# Substitutions in an antibody Fv against a DUF951 domain-containing protein

The target was a DUF951 domain-containing protein from the Terrabacteria group.

Target sequence: MISNDEYQLDSIVEMKKAHPCLSKSKQFKVVRLGADIKIKCLGCGNIIMLERNDFNSKVKKILKK

Starting heavy and light variable domains, each numbered sequentially: VH: EVQLVESGPSLVKPSQTLSLTCSVTGDSITRNYWNWIRKFPGNKLEFMGYISYSGRTVYKPSLKSRISITRDTSKNQYFLQLNSVTAEDTATYYCARLHAIGNLIFAPIGYWGQGTSVTVSS VL: DIQMTQTTSSLSASLGDGITISCRASQDISNELNWYQQKPDGTVKLLIYYASRLQSGVPSRFSGSGSGTDYSLTISNLEQEDIATYFCQQSEELPWTFGGGTKLEIK

Here is the predicted structure of the unmutated complex.
């Protein structure tokens, strides 16, 4: 589980599971911070929303801070 | 498949508290985000707030001093309380869930209830 | 708050025509623009999300376009069932805000 200070707006992360889109991408860009965070799939461009602590548990690694 | 149904009084007196219930079938309110949205006379829509899958709330700032959104997970229901109402709170009130594909949640509103009309009048 | 403007409040068109409904945001919303249809019976449905993504079950004669502050909904080959009010909505930042709606009538 990563902590909140390991990433910021526009950070790129690898998620533990691929987004269910045709791109098979695990790479996401952080596009909104807060108690609810939004991340954009770099494969298909879809923006998903989840609670921040849930996000922190689902990140595999930070690719770009 | 997912259905949301609003219920509560259709007439509330000024200065009182408006209380509404959203009854949900076809999904669990411990998943996704559960919203209250209202439509004023003249077709103006306003997002009021939501309760998240973990029970955390977010409110429109202009309503924050008078709004409360709560839930009862055992009944699969969530609630709106709006305190100190005036005629300006007269609207059709909708409960709504965000769009989802599998476990992924998207910000647009995917399902709306039928709406319930509330008039605030003395 | 981000203001959403639909300058056309009502439109009349004939069956089989194409129409375009415009929506403008007061600031860049990075394609986080959604379209909803409210039928005369009050039923509300999501049509398009993220500016151009067609919701499952929505006919392909509906399409969305735009970027930045300027967005459009296009309905081609109009059918009787398309009589409705259409609302745009931004989901870029809270509080989410809606346009004033465009009522479509078939003449």
């Amino acid at each position: 589980m990563i902590s909140n200070d390991e990433y910021q707006l526009d950070s790129i992360v690898e998620m533990k599971k691929a987004h269910p889109c045709l791109s098979k991408s695990k790479q996401f860009k952080v596009v909104r911070l807060g108690a609810d965070i939004k991340i954009k799939c770099l494969g298909c461009g879809n923006i998903i929303m989840l609670e921040r602590n849930d996000f922190n548990s689902k990140v595999k690694k930070i690719l770009k801070k | 498949e997912v259905q949301l149904v609003e219920s509560g009084p259709s007439l509330v007196k000024p200065s009182q508290t408006l209380s509404l219930t959203c009854s949900v079938t076809g999904d669990s309110i411990t998943r996704n985000y559960w919203n209250w949205i209202r439509k004023f006379p003249g077709n103006k829509l306003e997002f009021m707030g939501y309760i998240s899958y973990s029970g955390r709330t977010v409110y429109k700032p202009s309503l924050k001093s008078r709004i409360s959104i709560t839930r009862d997970t055992s009944k699969n229901q969530y609630f709106l309380q709006l305190n100190s109402v005036t005629a300006e709170d007269t609207a059709t009130y909708y409960c709504a869930r965000l769009h989802a594909i599998g476990n992924l949640i998207f910000a647009p509103i995917g399902y709306w209830g039928q709406g319930t009309s509330v008039t605030v009048s003395s | 708050d981000i203001q959403m403007t639909q300058t056309t409040s009502s439109l009349s068109a004939s069956l089989g025509d194409g129409i375009t409904i415009s929506c403008r945001a007061s600031q860049d919303i990075s394609n986080e623009l959604n379209w909803y249809q409210q039928k005369p019976d009050g039923t509300v449905k999501l049509l398009i999300y993220y500016a151009s993504r067609l919701q499952s079950g929505v006919p392909s004669r509906f399409s969305g376009s735009g970027s930045g502050t300027d967005y459009s909904l296009t309905i081609s080959n109009l059918e009787q069932e398309d009589i409705a009010t259409y609302f745009c909505q931004q989901s870029e930042e809270l509080p989410w805000t809606f346009g004033g709606g465009t009522k479509l009538e078939i003449k």

All structures and effects on binding were computed predictions, and none was measured.

## Trial 1: heavy Ser52→Asp, Tyr53→Leu and Phe106→Tyr

The variant with heavy Ser52→Asp, Tyr53→Leu and Phe106→Tyr was predicted to bind far less strongly than the starting design, which remained the reference. In CDR-H2, Ser52 and Tyr53 had hydrogen-bonded to target Glu51, and Tyr53 also to Asp54. In CDR-H3, Phe106 had packed against target Asn46 and Ile48. The variant could not be placed reliably, but an added carboxylate beside Glu51 and the missing Tyr53 hydroxyl were plausible liabilities.

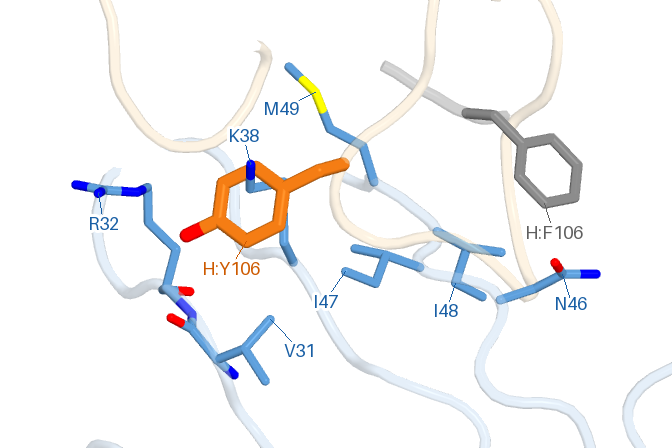
Heavy Phe106→Tyr overlaid on the earlier pose near target Asn46, Ile47 and Ile48, with the old side chain gray, the new one orange and target residues blue. Here and below, any dashes link polar atoms that lie close in one sampled model; the text follows the consensus of the predictions, so the two can differ.

## Trial 2: heavy Tyr33→Leu and Tyr53→Phe

Under heavy Tyr33→Leu and Tyr53→Phe, predicted binding was severely impaired, and the reference stood. Tyr33, in CDR-H1, had hydrogen-bonded to target Asp36 and the Glu51 backbone while resting against Asp36 and Met49. No dependable pose emerged. Both substitutions removed hydroxyls, which suggested that this acidic patch needed hydrogen-bond donors as well as bulk.

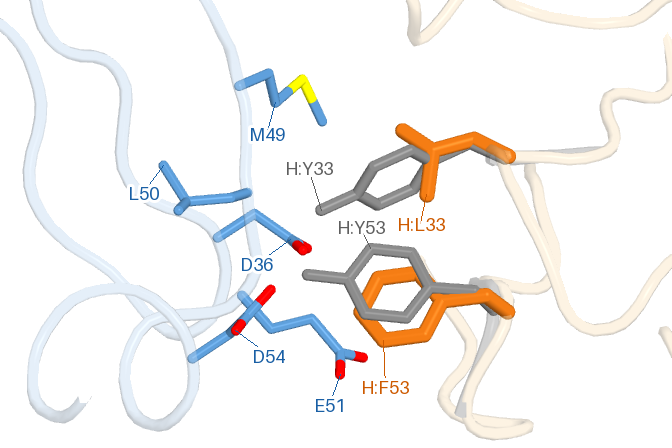
Heavy Tyr33→Leu and Tyr53→Phe overlaid on the earlier pose beside target Asp36, Met49, Glu51 and Asp54.

## Trial 3: heavy Leu104→Asp and Phe106→Asn

In the computational screen, heavy Leu104→Asp with Phe106→Asn weakened binding sharply, and the pair was dropped. Leu104 had covered target His19, Pro20 and Ile48, sharing the last with Phe106. The variant's pose was uncertain, but small polar side chains probably made a poor cover for this largely nonpolar surface.

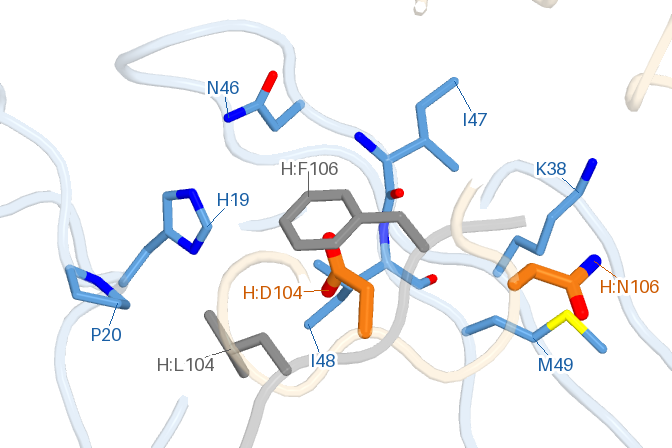
Heavy Leu104→Asp and Phe106→Asn overlaid on the earlier pose near target His19, Pro20, Asn46 and Ile48.

## Trial 4: heavy Gly102→Asp and Phe106→Tyr

Following heavy Gly102→Asp and Phe106→Tyr, both in CDR-H3, the target was expected to be bound better than by the reference. Tyr106 kept the ring's packing on target Asn46 and Ile48, added Ile47, and formed a hydrogen bond to His19. Asp102 only grazed target Pro20, where glycine had made no lasting contact.

The new hydroxyl offered the likelier explanation, although it was not tested alone. Tyr106 had also been present in trial 1, so that predicted loss probably came from the CDR-H2 substitutions. This variant became the reference.

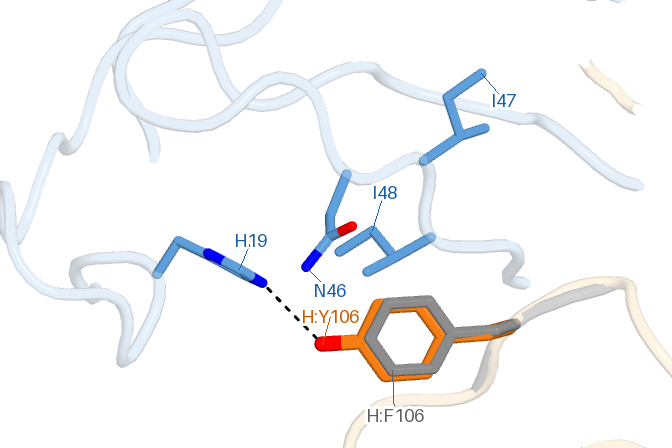
Heavy Phe106→Tyr with target His19, Asn46, Ile47 and Ile48.

## Trial 5: heavy Leu98→Asn and Ala107→Pro

With heavy Leu98→Asn and Ala107→Pro in CDR-H3, computed affinity came out about even with the reference. Asn98 nearly lost the contact that leucine had made with target Met49. Pro107 packed against target Lys38, Ile47 and Met49, where alanine had had no steady partner. Gain and loss may have cancelled, and neither substitution was kept.

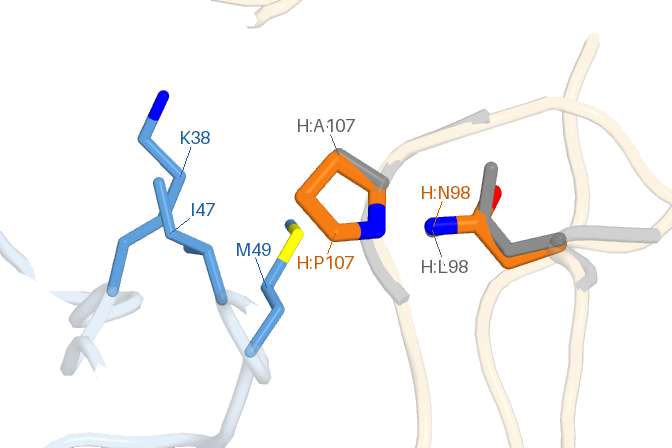
Heavy Leu98→Asn and Ala107→Pro with target Lys38, Ile47 and Met49.

## Trial 6: heavy Ile105→Val and light Ser91→Gln

Between the reference and the variant with heavy Ile105→Val and light Ser91→Gln, the better predicted binder was the reference, by a wide margin. Ile105 had formed a backbone-to-backbone hydrogen bond with target Met49; Val105 lost it and merely brushed His19, Pro20 and Ile48. In CDR-L3, Gln91 retained serine's backbone bond to target Lys38.

Heavy Tyr106 lost its bond to target His19, while the heavy Leu104 backbone gained one. Valine has the same backbone groups as isoleucine, so CDR-H3 had probably shifted, in response to either substitution. Both were discarded.

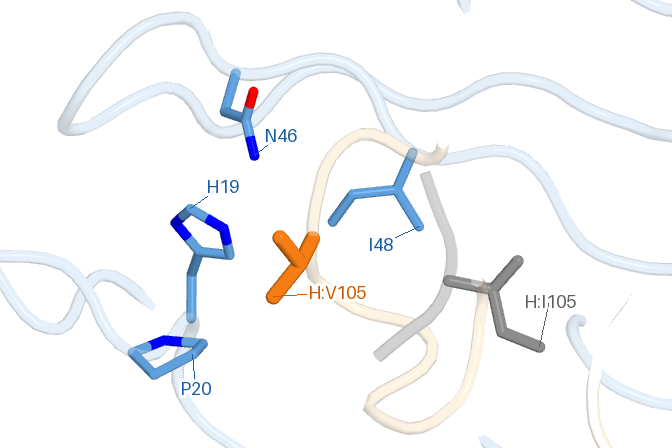
Heavy Ile105→Val, with the old binder overlaid on the new pose, near target His19, Pro20, Asn46 and Ile48.

## Trial 7: heavy Tyr53→Asn, light Tyr50→Pro and Leu94→Pro

The variant with heavy Tyr53→Asn, light Tyr50→Pro and light Leu94→Pro was predicted to bind far less strongly and was not retained. Asn53 hardly reached target Glu51 and made neither of tyrosine's hydrogen bonds. In CDR-L2, Pro50 gave up a bond to target Lys40 and packing on Ile47. Light Pro94 packed more closely on target Arg32, and light Tyr49 gained a bond to the Ile47 backbone, but these apparently could not make up for two lost aromatic residues.

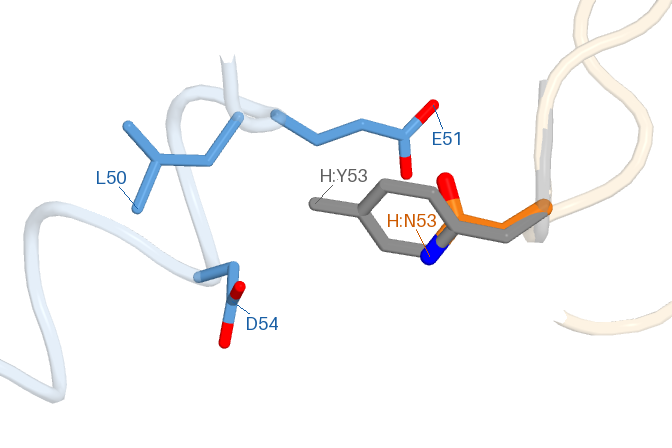
Heavy Tyr53→Asn with target Leu50, Glu51 and Asp54.

## Trial 8: heavy Tyr53→Arg, Ile105→Arg and light Tyr49→Arg

Modelled binding under heavy Tyr53→Arg, heavy Ile105→Arg and light Tyr49→Arg was greatly impaired, leaving the reference in place. Arginine might have suited the target's Glu51 and Asp54, the partners of Tyr53. However, the variant also replaced Ile105 at the backbone pairing with target Met49, and Tyr49, a framework residue that had only skimmed target Asn46. Without a reliable pose, the cause remained unresolved.

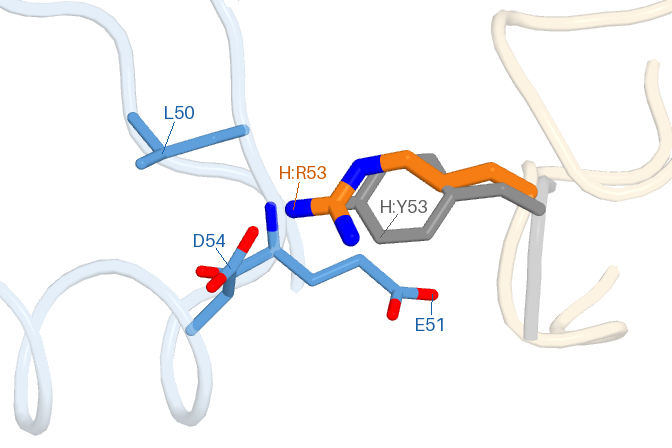
Heavy Tyr53→Arg overlaid on the earlier pose beside target Leu50, Glu51 and Asp54.

## Trial 9: heavy Asn103→Gly, Ala107→Pro and light Glu92→Lys

Heavy Asn103→Gly, heavy Ala107→Pro and light Glu92→Lys were together predicted to strengthen binding. Pro107 packed on target Ile47, which heavy Tyr106 ceased to touch. Position 103 had no steady contact before or after.

In CDR-L3, Lys92 kept glutamate's backbone bond to target Lys38, so the contacts revealed no benefit from the charge reversal. Proline may have added packing and stiffened CDR-H3, this time with heavy Leu98 intact, but the credit could not be divided. All three entered the new reference.

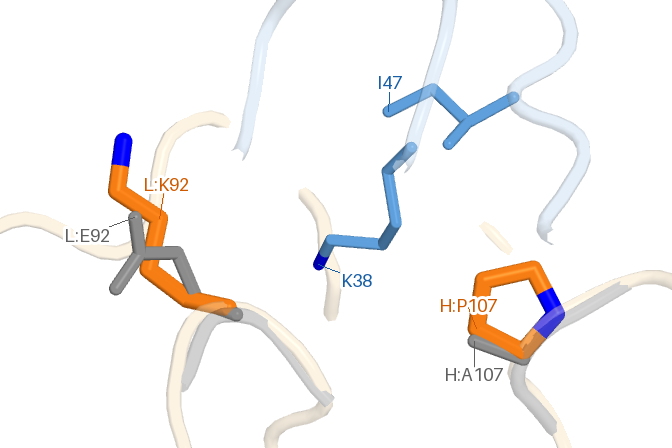
Light Glu92→Lys and heavy Ala107→Pro with target Lys38 and Ile47.

## Trial 10: heavy Tyr33→Ser and light Tyr50→Leu

After heavy Tyr33→Ser and light Tyr50→Leu, the target was expected to be bound much more weakly than by the reference. Ser33 held none of tyrosine's contacts with target Asp36, Met49, Leu50 and Glu51, suggesting that a hydroxyl was of little use without the ring's reach. Light Leu50 lost the bond to target Lys40 and the packing on Ile47. The whole pose shifted, and the variant was set aside.

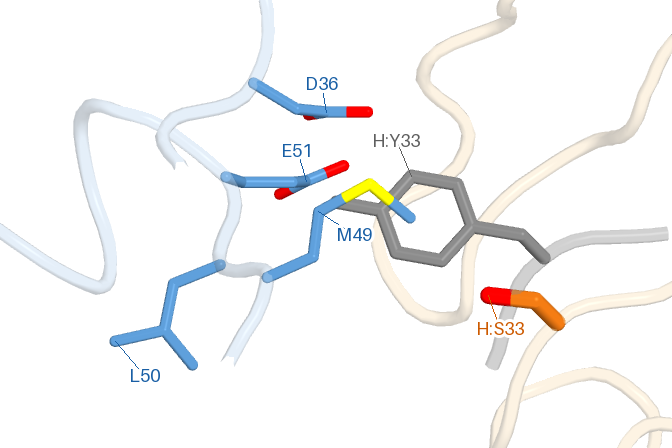
Heavy Tyr33→Ser with target Asp36, Met49, Leu50 and Glu51.

## Trial 11: heavy Tyr33→Ile, Tyr50→Val and light Lys92→Arg

The predicted affinity with heavy Tyr33→Ile, heavy Tyr50→Val and light Lys92→Arg fell far behind the reference, which was retained. Tyr33 and its CDR-H2 partner Tyr50 had each hydrogen-bonded to target Asp36 and lain against Met49. No trustworthy pose was obtained. Removing both donors seemed a likelier cause than the conservative exchange at light 92, whose bond to target Lys38 had used the backbone.

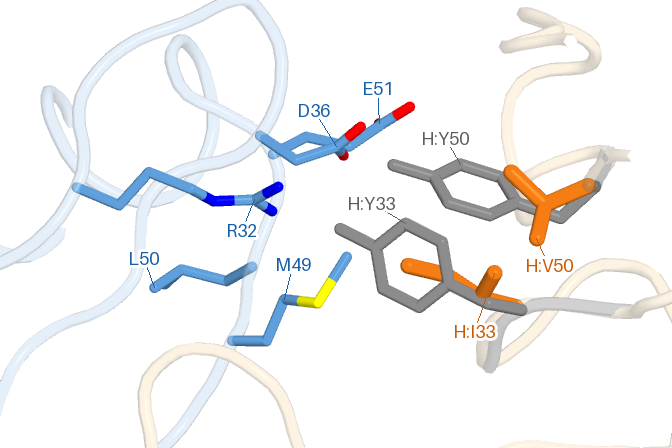
Heavy Tyr33→Ile and Tyr50→Val overlaid on the earlier pose near target Asp36, Met49 and Glu51.

## Trial 12: light Arg53→Glu and Ser91→Tyr

Of the reference and the variant with light Arg53→Glu and Ser91→Tyr, the reference was by far the better computed binder and was kept. In CDR-L2, Arg53 had bonded to the target Cys44 backbone and packed on Asn46; Glu53 scarcely met Asn46. Tyr91 preserved the backbone bond to target Lys38, but heavy Ile105 lost its pairing with Met49, and heavy Leu98 and Leu104 lost packing. That pairing had also broken with Gln91, hinting that larger residues at light 91 disturbed CDR-H3.

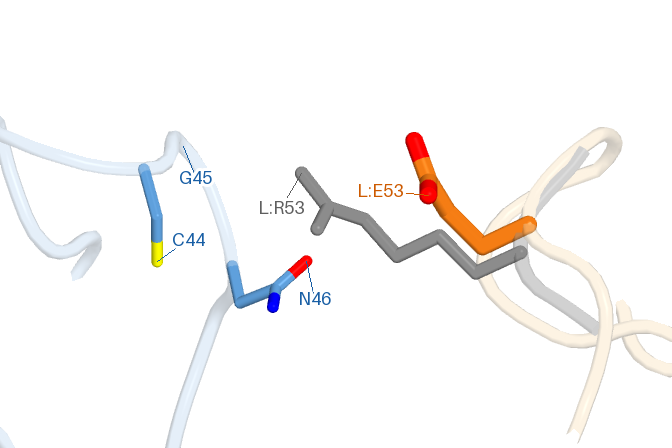
Light Arg53→Glu with target Cys44, Gly45 and Asn46.

## Trial 13: heavy Tyr106→Leu and light Lys92→Asp

The variant with heavy Tyr106→Leu and light Lys92→Asp was predicted to bind much less strongly and was not carried forward. Leu106 lost the bond to target His19 and the packing on Asn46, keeping only slight contact with Ile47 and Ile48. Asp92 bonded through its backbone to target Arg32 as well as Lys38. Hydrophobicity alone seemed insufficient at heavy 106, though the returning negative charge at light 92 may also have mattered.

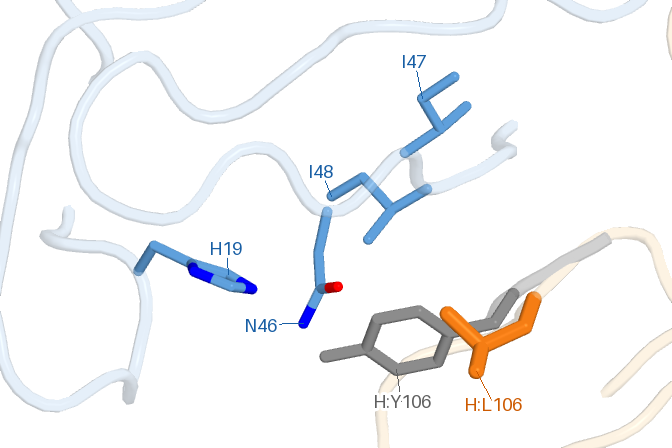
Heavy Tyr106→Leu with target His19, Asn46, Ile47 and Ile48.

## Trial 14: heavy Tyr33→Phe and light Lys92→Trp

Under heavy Tyr33→Phe and light Lys92→Trp, predicted binding was markedly impaired, so the reference stayed. Phe33 still packed on target Asp36 and Met49 but lost both hydrogen bonds, consistent with a need for the hydroxyl. Trp92 traded the backbone bond to target Lys38 for bonding and packing with Arg32, and light Tyr50 lost its bond to Lys40. Either substitution could therefore have contributed.

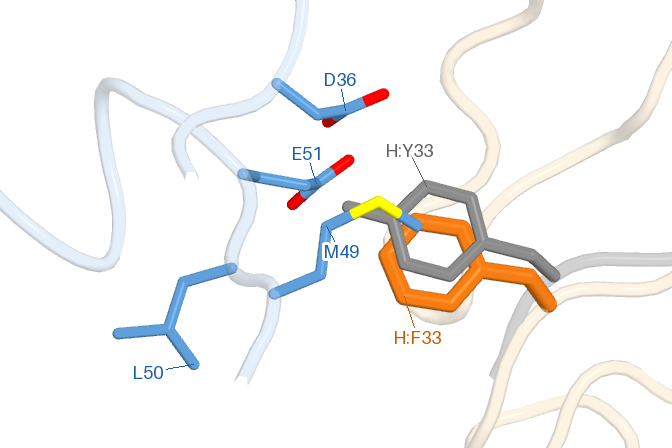
Heavy Tyr33→Phe with target Asp36, Met49, Leu50 and Glu51.

## Trial 15: heavy Tyr106→Phe, Pro107→Ala and light Glu32→Gln

Computationally, heavy Tyr106→Phe, heavy Pro107→Ala and light Glu32→Gln weakened binding substantially, and none was adopted. The two reversions removed the bond to target His19 and proline's packing on Ile47, although Phe106 still lay against Asn46 and Ile48. In CDR-L1, Gln32 kept its contact with target Ile47 but reduced the salt bridge with Lys38 to a neutral hydrogen bond. These modest losses plausibly added up.

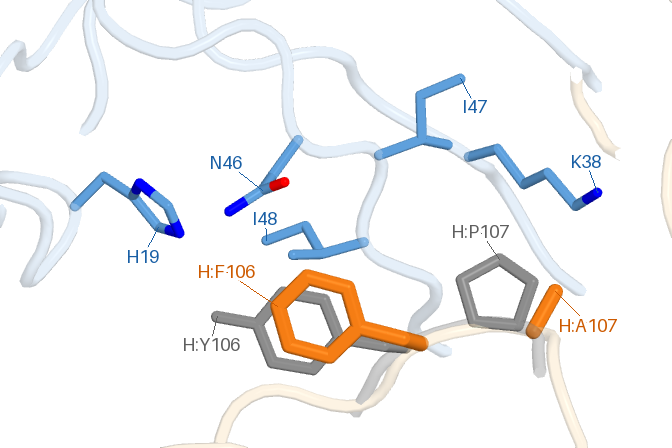
Heavy Tyr106→Phe and Pro107→Ala with target His19, Lys38, Asn46, Ile47 and Ile48.

## Trial 16: heavy Pro108→Ala and light Arg53→Trp

Following heavy Pro108→Ala and light Arg53→Trp, the target was expected to be bound better than by the reference. Trp53 gave up arginine's bond to the target Cys44 backbone but packed on both Cys44 and Asn46. Since Glu53 had made almost no contact, this site appeared to favor surface coverage without requiring a positive charge.

Heavy 108 had no steady contact in either form, yet alanine may have let CDR-H3 settle differently. Heavy Pro107 gained packing on target Lys38, while heavy Leu98 lost Met49. Both substitutions were kept, their separate effects unknown.

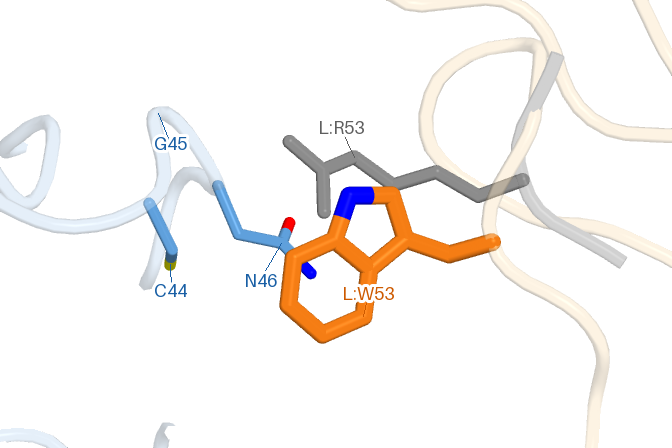
Light Arg53→Trp with target Cys44, Gly45 and Asn46.

## The final design

The trial 16 variant was the best overall, with a confidently modelled interface and far stronger predicted binding than the start. It carried heavy Gly102→Asp, Asn103→Gly, Phe106→Tyr, Ala107→Pro and Pro108→Ala, with light Arg53→Trp and Glu92→Lys.

Final sequence: VH: EVQLVESGPSLVKPSQTLSLTCSVTGDSITRNYWNWIRKFPGNKLEFMGYISYSGRTVYKPSLKSRISITRDTSKNQYFLQLNSVTAEDTATYYCARLHAIDGLIYPAIGYWGQGTSVTVSS VL: DIQMTQTTSSLSASLGDGITISCRASQDISNELNWYQQKPDGTVKLLIYYASWLQSGVPSRFSGSGSGTDYSLTISNLEQEDIATYFCQQSKELPWTFGGGTKLEIK

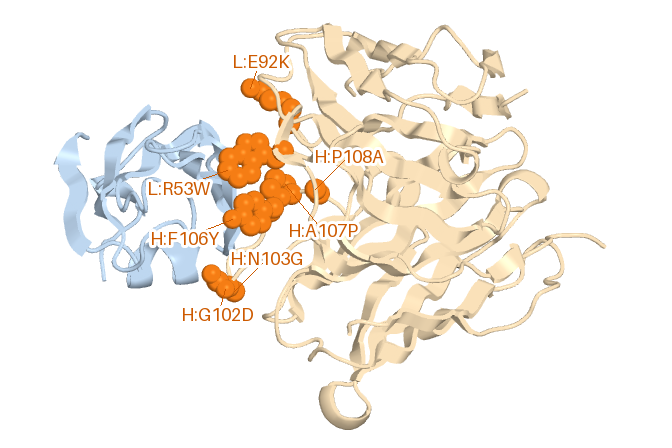
The whole final complex, with the target pale blue, the binder pale orange and side chains that differ from the start as orange spheres.

## What the target wanted from a binder

Although substitutions were always tested in groups, the predictions consistently favored hydrogen-bond donors around target Asp36, Glu51 and Asp54. Heavy Tyr33, Tyr50 and Tyr53 supplied both hydroxyls and packing, supported by heavy Ser52, Ser54 and the salt bridges of Arg56.

Along the target's Asn46 to Met49 strand and the neighboring His19 and Pro20, they favored a close-fitting CDR-H3: nonpolar Leu104, Ile105 paired with the Met49 backbone, an aromatic donor at 106 and proline at 107. On the light chain, they favored acidic Glu32 against target Lys38, backbone bonds to that lysine from a small residue at 91 and from Lys92, and aromatic side chains at 50 and 53 over target Cys44 to Ile47.

The predictions argued against replacing the interface tyrosines, putting small polar residues at heavy 104 and 106, placing acids at heavy 52 or light 53, and enlarging light 91.